The target is an ImmA/IrrE family metallo-endopeptidase from Nocardiaceae, or possibly one domain of it: MGHNRAMERYHPWRQLRDHHPDVSVTCRYVLPGNLKGAWTRHGIYLHRDLDQAGRRSTLAHELVHKERGSLCRRTINSRMTAAELREERAVDEIAARRLIPIRDLVDALAWCRWEVTAETAGELWCDLAMLVVRVQTLTIAERRYINEEVSRRQP

The starting design is a 64-residue minibinder: MKRKREEDMTPEELKEQRRVNRLPLGFDSEYRSLARRALSEEELEEKAKEANRWFKKYVLGIKQ

Here is the predicted structure of the unmutated complex.
Amino acid sequence: MGHNRAMERYHPWRQLRDHHPDVSVTCRYVLPGNLKGAWTRHGIYLHRDLDQAGRRSTLAHELVHKERGSLCRRTINSRMTAAELREERAVDEIAARRLIPIRDLVDALAWCRWEVTAETAGELWCDLAMLVVRVQTLTIAERRYINEEVSRRQP
Amino acid sequence: MKRKREEDMTPEELKEQRRVNRLPLGFDSEYRSLARRALSEEELEEKAKEANRWFKKYVLGIKQ
Repeated sequence: MGHNRAMERYHPWRQLRDHHPDVSVTCRYVLPGNLKGAWTRHGIYLHRDLDQAGRRSTLAHELVHKERGSLCRRTINSRMTAAELREERAVDEIAARRLIPIRDLVDALAWCRWEVTAETAGELWCDLAMLVVRVQTLTIAERRYINEEVSRRQP
Repeated sequence: MKRKREEDMTPEELKEQRRVNRLPLGFDSEYRSLARRALSEEELEEKAKEANRWFKKYVLGIKQ
């Protein structure tokens, strides 16, 4: 399946260029712990060994942190508080919705036999964690839309 | 990708990791944002399978 909506797709690198010109981004460093990326006062860091889908997903996530002012001054090995977990979930949902519009989600799922898998995430040019968030945060209206599309696309 | 967890490192190992990585200011012990963290491969696979089962049951209406 060829999905050719690239010109209208959310583009976190374009968002960075156009709306956050003062923010530096680097992929040159192995980040400590289990971090994929971080927004800090010194800029956005993306873990060196991410693939393109991972970089795209992680940049989108960090830009949401930037927009929301979610800077936390704590050690890398600190456990998250309940408030920090709620913020991280909110950030994940916003990023996932930007990366994965409902129509793109349905197209990718249909192509991948209606399975939530790494293959499906690859069709969306995002990582699997982001796809999981998108699916887990479907609204009632979106669930109905998908159900209708499944029926419409039945042989 | 495999990285040793920081809570399992000695102070000397942490210092050496920082030296080798040459990370800029802002990744020391006093400055970290809330950030996107990787789940282990196993944890992510389990969450994806759970999400897939949920999707089939509650969105597609397929019984398990």

A long binder loop runs across the target's strands, near A38, T40 and Y45, and reaches the helical residues T58, H61 and E62. The binder's third helix lies on a largely hydrophobic target surface that includes V116, L128 and V135. Nothing here is measured: structures and outcomes alike are computed predictions. Each step starts from the working design, the best so far, and its substitutions are kept only if the result is better.

Q: What do P24L and E30D do to complex formation?

A: It is predicted to be about unaffected. The binder shifts, and its loop position 24 moves from target Y29 and Y45 to L31, P32 and L35. Binder D30 gains a salt bridge to target R41 and a hydrogen bond to H42, but binder F27 leaves target P32, A38 and Y45. Gains and losses may cancel.

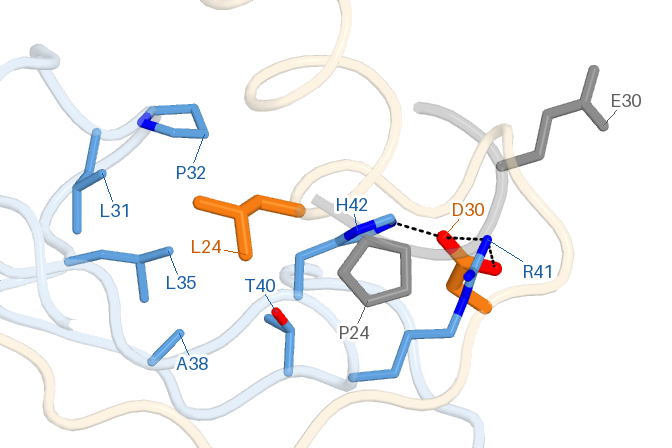
P24L and E30D near target L35, R41 and H42, with the old binder overlaid on the new pose, old side chains gray, new ones orange and target residues blue. Each close-up shows one of several predicted models, with close polar atoms joined by dashes; the discussion ignores those that don't recur across predictions.

Q: Is the P24L, A35E variant expected to keep, gain or lose binding?

A: It is likely to keep it. Binder loop position 35 trades target A38 for L35. The pose shifts again, with binder L24 settling against target L31, P32, L35 and Y45 as binder F27 loses contacts. The repeat suggests that leucine competes with phenylalanine for one patch.

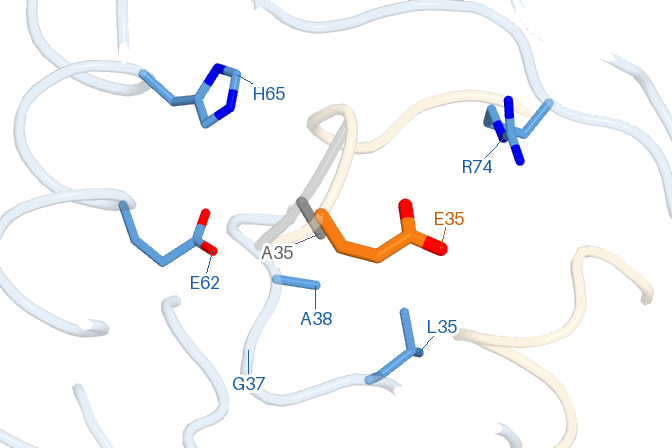
A35E beside target L35, A38 and E62.

Q: Does the binder bind better with V59Q and L60I?

A: No, it is predicted to bind far worse. In the third helix, V59 rests against target R143 and I146 and hydrogen-bonds through its backbone to N147. Glutamine only grazes this area, and binder position 60 stays marginal. Binder A48 and A51 also lose their packing, so the pair may loosen the whole helix.

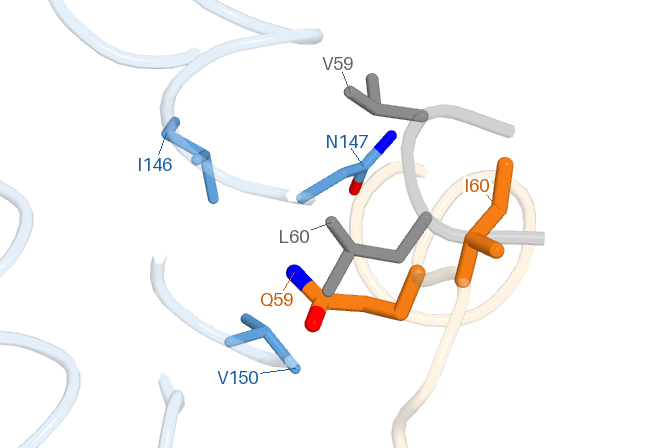
V59Q and L60I near target I146, N147 and V150, with the old binder overlaid on the new pose.

Q: Do R3K, E6Y, A35Y and R37H strengthen binding?

A: No, predicted binding stays about the same. In the first helix, K3 reaches target G33 and N34, and Y6 meets target P32 and L35. In the loop, Y35 gives up packing against target A38, and H37 loses arginine's hydrogen bond to target N34, perhaps offsetting those gains.

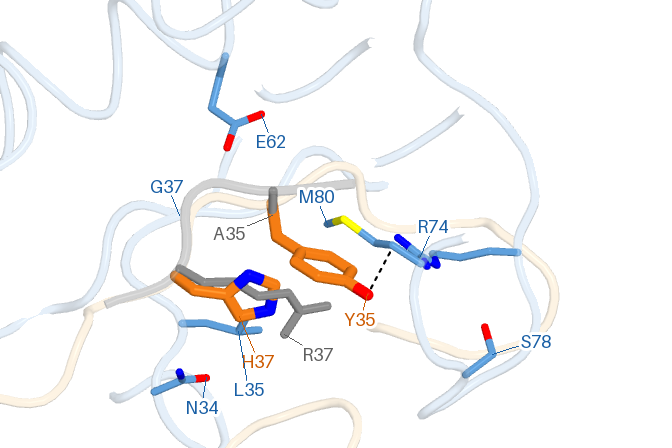
A35Y and R37H near target N34, L35 and E62.

Q: Evaluate R3S with E6R: better binder, worse binder, or equivalent?

A: Equivalent, by prediction. These first-helix positions have at most a glancing contact with the target before or after, which probably explains why changing their charges matters so little.

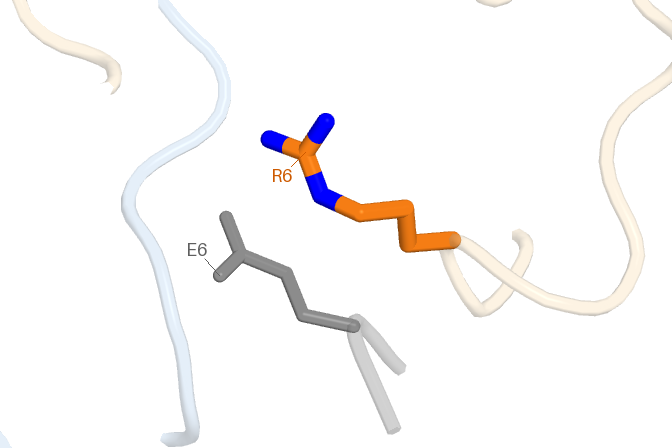
E6R, with the old binder overlaid on the new pose and no target residue near enough to draw.

Q: How do L23V and V59M affect complex formation?

A: It is predicted to be disfavoured. Loop residue L23 lies against target Y29 and P32, and the shorter valine loses that packing. Binder M59 still meets target R143 and I146 but lacks the backbone hydrogen bond to N147. Either loss could be responsible.

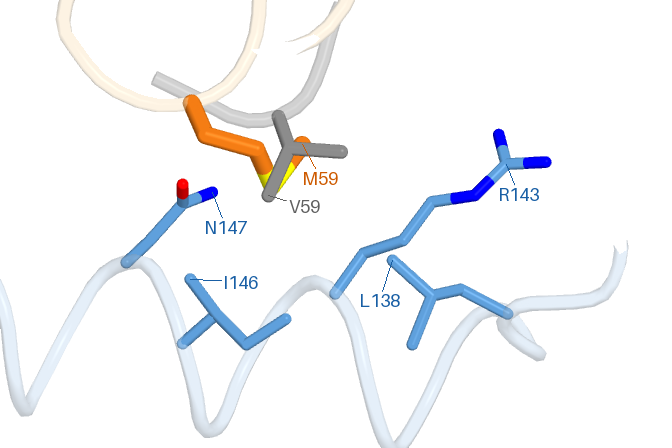
V59M beside target R143, I146 and N147.

Q: Should we expect F27D with K56L to keep, gain or lose binding?

A: Expect a large loss. Loop residue F27 nestles among target L31, P32, L35, A38, T40 and Y45, a mostly nonpolar patch where aspartate finds no lasting contact. K56L removes the third helix's salt bridge to target E115, and the pose shifts. Losing the ring is a plausible main cause, though it is not tested alone.

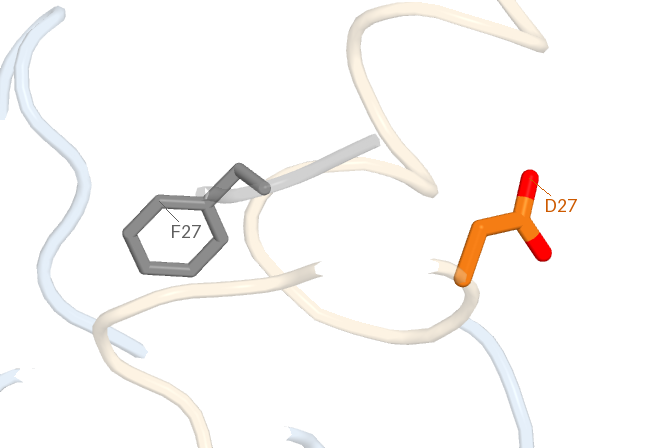
F27D, with the old binder overlaid on the new pose and no target residue within drawing range.

Q: Is binding better with R36L and F55R?

A: No, the prediction is far worse. Loop residue R36 hydrogen-bonds to target T58 and pairs with D127, while helix residue F55 sits among target L109, W114, V116, V135 and I146. The variant cannot be placed reliably, so its contacts are unknown. Removing a paired charge and putting another into a hydrophobic pocket could both be costly.

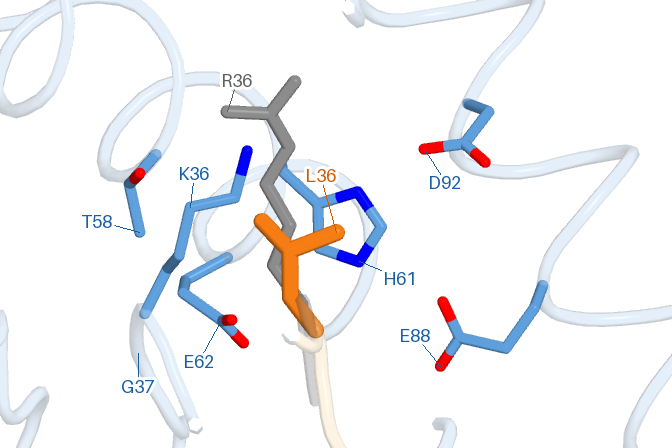
R36L with target T58, H61 and E62.

Q: Does combining E6M, R37M, K47V and A48Y strengthen binding?

A: No, modelled binding gets much weaker. Binder M6 makes no stable contact, and M37 loses the hydrogen bond to target N34. In the third helix, V47 meets target V132 and Y48 reaches target V116 and T117, yet binder F55 loses target W114. The bulky tyrosine may disturb how the helix sits, but the contacts do not settle the cause.

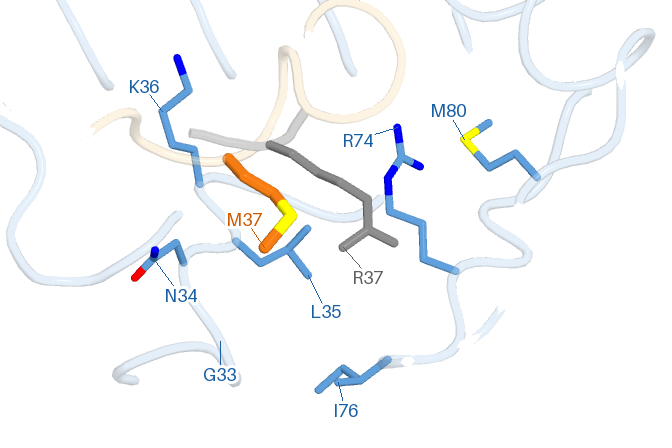
R37M beside target N34, L35 and K36.

Q: Do Q17I and Y31D make a better, worse or equivalent binder?

A: An equivalent one, as computed. Position 17, in the second helix, stays out of steady contact. In the loop, D31 replaces tyrosine's hydrogen bond and packing with target R41 by a salt bridge, and also touches target R73. It looks like an even trade.

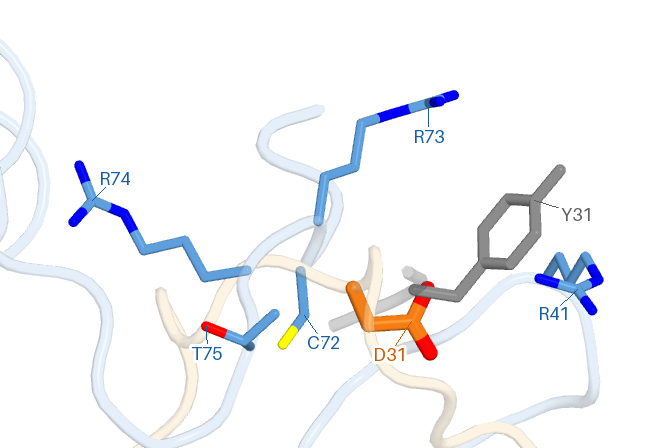
Y31D near target R41 and R73.

Q: What happens to complex formation with F55H and V59E?

A: It is predicted to be strongly disfavoured. Binder H55 has no steady hold on the hydrophobic pocket, and E59 only brushes target N147. Binder N52 and K56 also lose their links to target E115. Polar side chains seem poorly suited to these two helix positions.

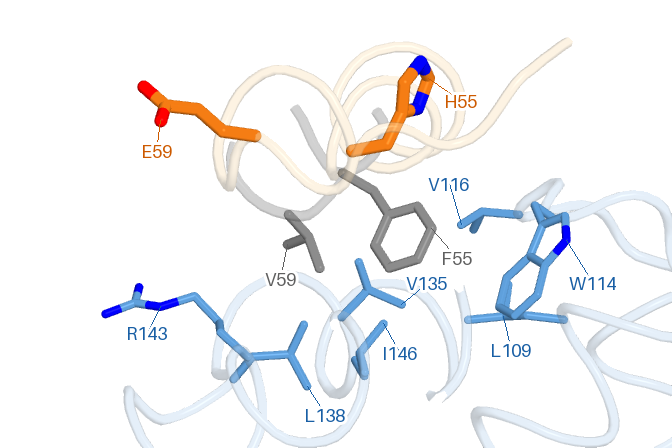
F55H and V59E near target W114, V135 and I146.

Q: Will E16D, L25E, A35G and K49R together keep, gain or lose binding?

A: They are predicted to gain binding, and all four enter the working design. Helix positions 16 and 49 have no stable target contact either way. In the loop, E25 loses a backbone hydrogen bond to target H42, and G35 only skims target A38 and its surroundings. Nearby, however, binder R32 and S33 gain backbone hydrogen bonds to target C72 and W39, respectively. Glycine's flexibility may let the loop settle, though its effect is not isolated.

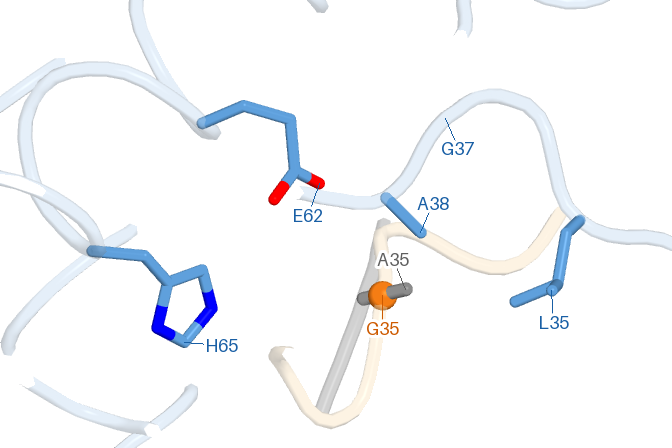
A35G near target A38, E62 and H65.

Q: Does this new working design bind better with L34P and N52R?

A: No, it is predicted to be about the same, so neither is kept. In the loop, P34 retains leucine's contacts with target M80 and E88 and adds H65. In the third helix, R52 loses asparagine's hydrogen bonds to target E115 and V116. One effect may mask the other.

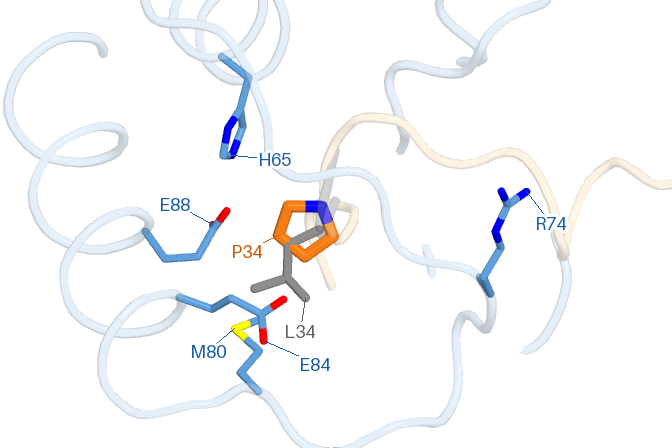
L34P beside target H65, M80 and E88.

Q: Do Y31V and L34P strengthen binding?

A: Yes, predicted binding strengthens, and both join the working design. Binder position 31 moves from target C72 and R73 to R74, T75 and I76, while binder P34 adds target L71. Binder D28, E30 and R32 gain backbone pairing with target I76, R41 and W39, respectively, although the bond to target C72 goes. Valine and proline both restrict the backbone and may favour this arrangement. Since L34P brings no net gain alongside N52R, its partner seems to matter.

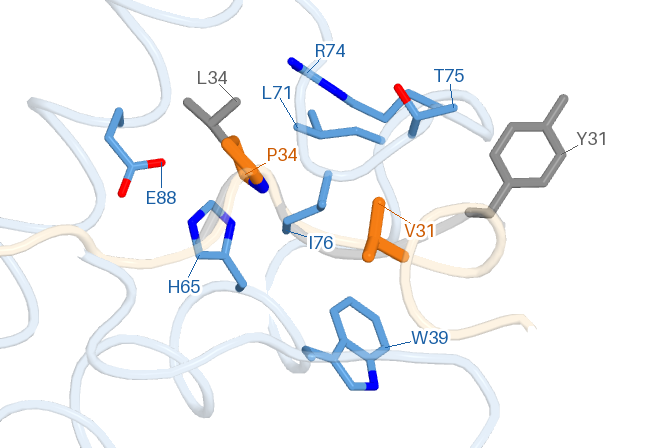
L34P and Y31V near target L71, R74, I76 and E88.

Q: Evaluate E30D with N52R: better, worse, or equivalent?

A: They are predicted to be equivalent and are not kept. Binder D30 preserves the salt bridge and backbone pairing with target R41 but loses the hydrogen bond to H42. Binder R52 holds target V116 and lets go of E115. The lost bonds appear dispensable here.

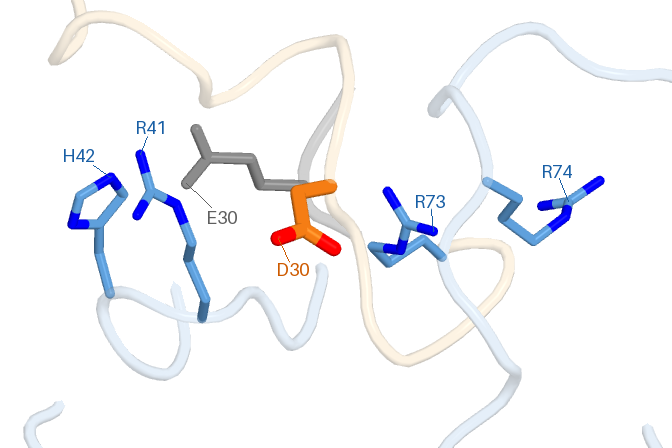
E30D beside target R41 and H42.

Q: How does complex formation respond to P34T and R36Y?

A: It is predicted to be disfavoured. Binder T34 hydrogen-bonds to target E88 but leaves L71 and M80. Binder Y36 still lies against target T58 and H61, yet offers D127 a hydrogen bond in place of a salt bridge. Backbone pairing with target G37, R41 and L71 disappears, so both charge and loop shape may contribute.

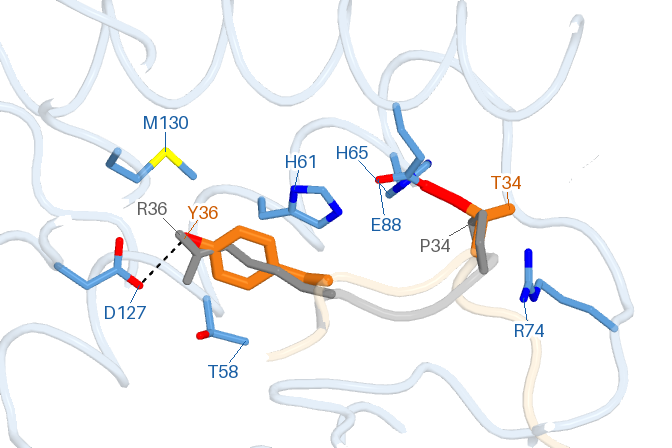
R36Y and P34T near target T58, H61, E88 and D127.

Q: Is a variant with F27L, R36K, A48Q and F55H expected to keep, gain or lose binding?

A: It is expected to lose a great deal. Binder L27 retains only target T40, and the new lysine pairs with target D92 instead of D127. Binder Q48 and H55 gain hydrogen bonds to the target's backbone, but H55 misses target L109 and I146. The new polar bonds apparently cannot make up for the lost contacts.

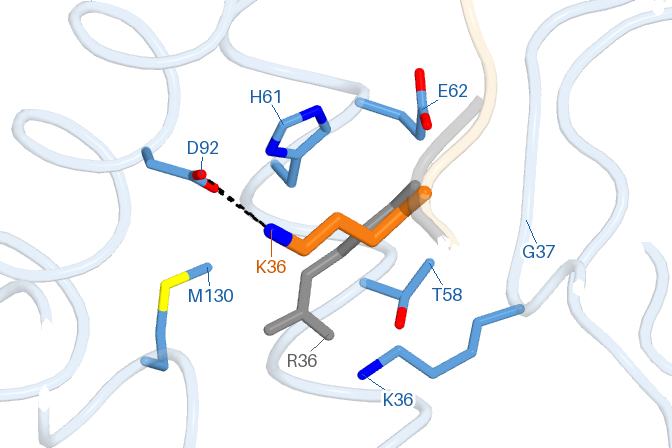
R36K near target T58, H61 and D92.

The best design overall comes from step 14 and carries E16D, L25E, Y31V, L34P, A35G and K49R: MKRKREEDMTPEELKDQRRVNRLPEGFDSEVRSPGRRALSEEELEEKAREANRWFKKYVLGIKQ

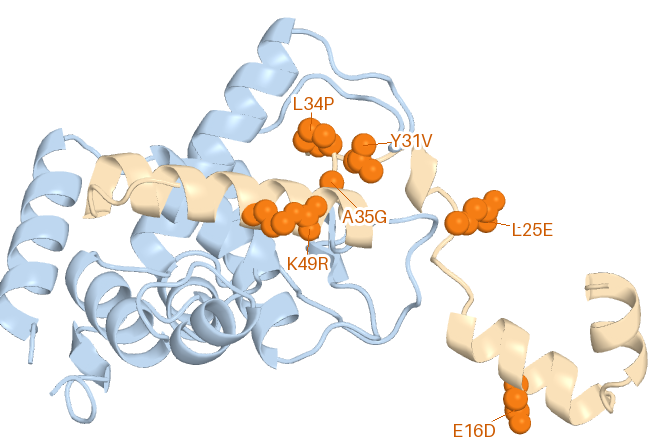
The final complex, with the target pale blue, the binder pale orange and side chains that differ from the start as orange spheres.

The predictions favour a binder that combines hydrophobic anchors with a loop that pairs with the target's backbone. Because every step changes several residues, the role of each position is an inference. In the loop, they favour phenylalanine at 27 against target P32, L35 and Y45, leucine at 23 against target Y29, and arginine at 36 reaching target D127. Valine at 31, proline at 34 and glycine at 35 accompany added backbone pairing with target W39, R41 and I76. Either acidic residue at binder position 30 can pair with target R41.

On the third helix, the predictions favour phenylalanine at 55 in the pocket around target W114 and V135, valine at 59 against target I146, and probably a small residue at 48. Binder positions 3, 6, 17 and 52 look more forgiving. The choices to avoid are polar or charged residues at 55 and 59, a smaller or charged residue at 27, bulk at 48 and replacement of R36, all of which appear only in designs predicted to bind worse.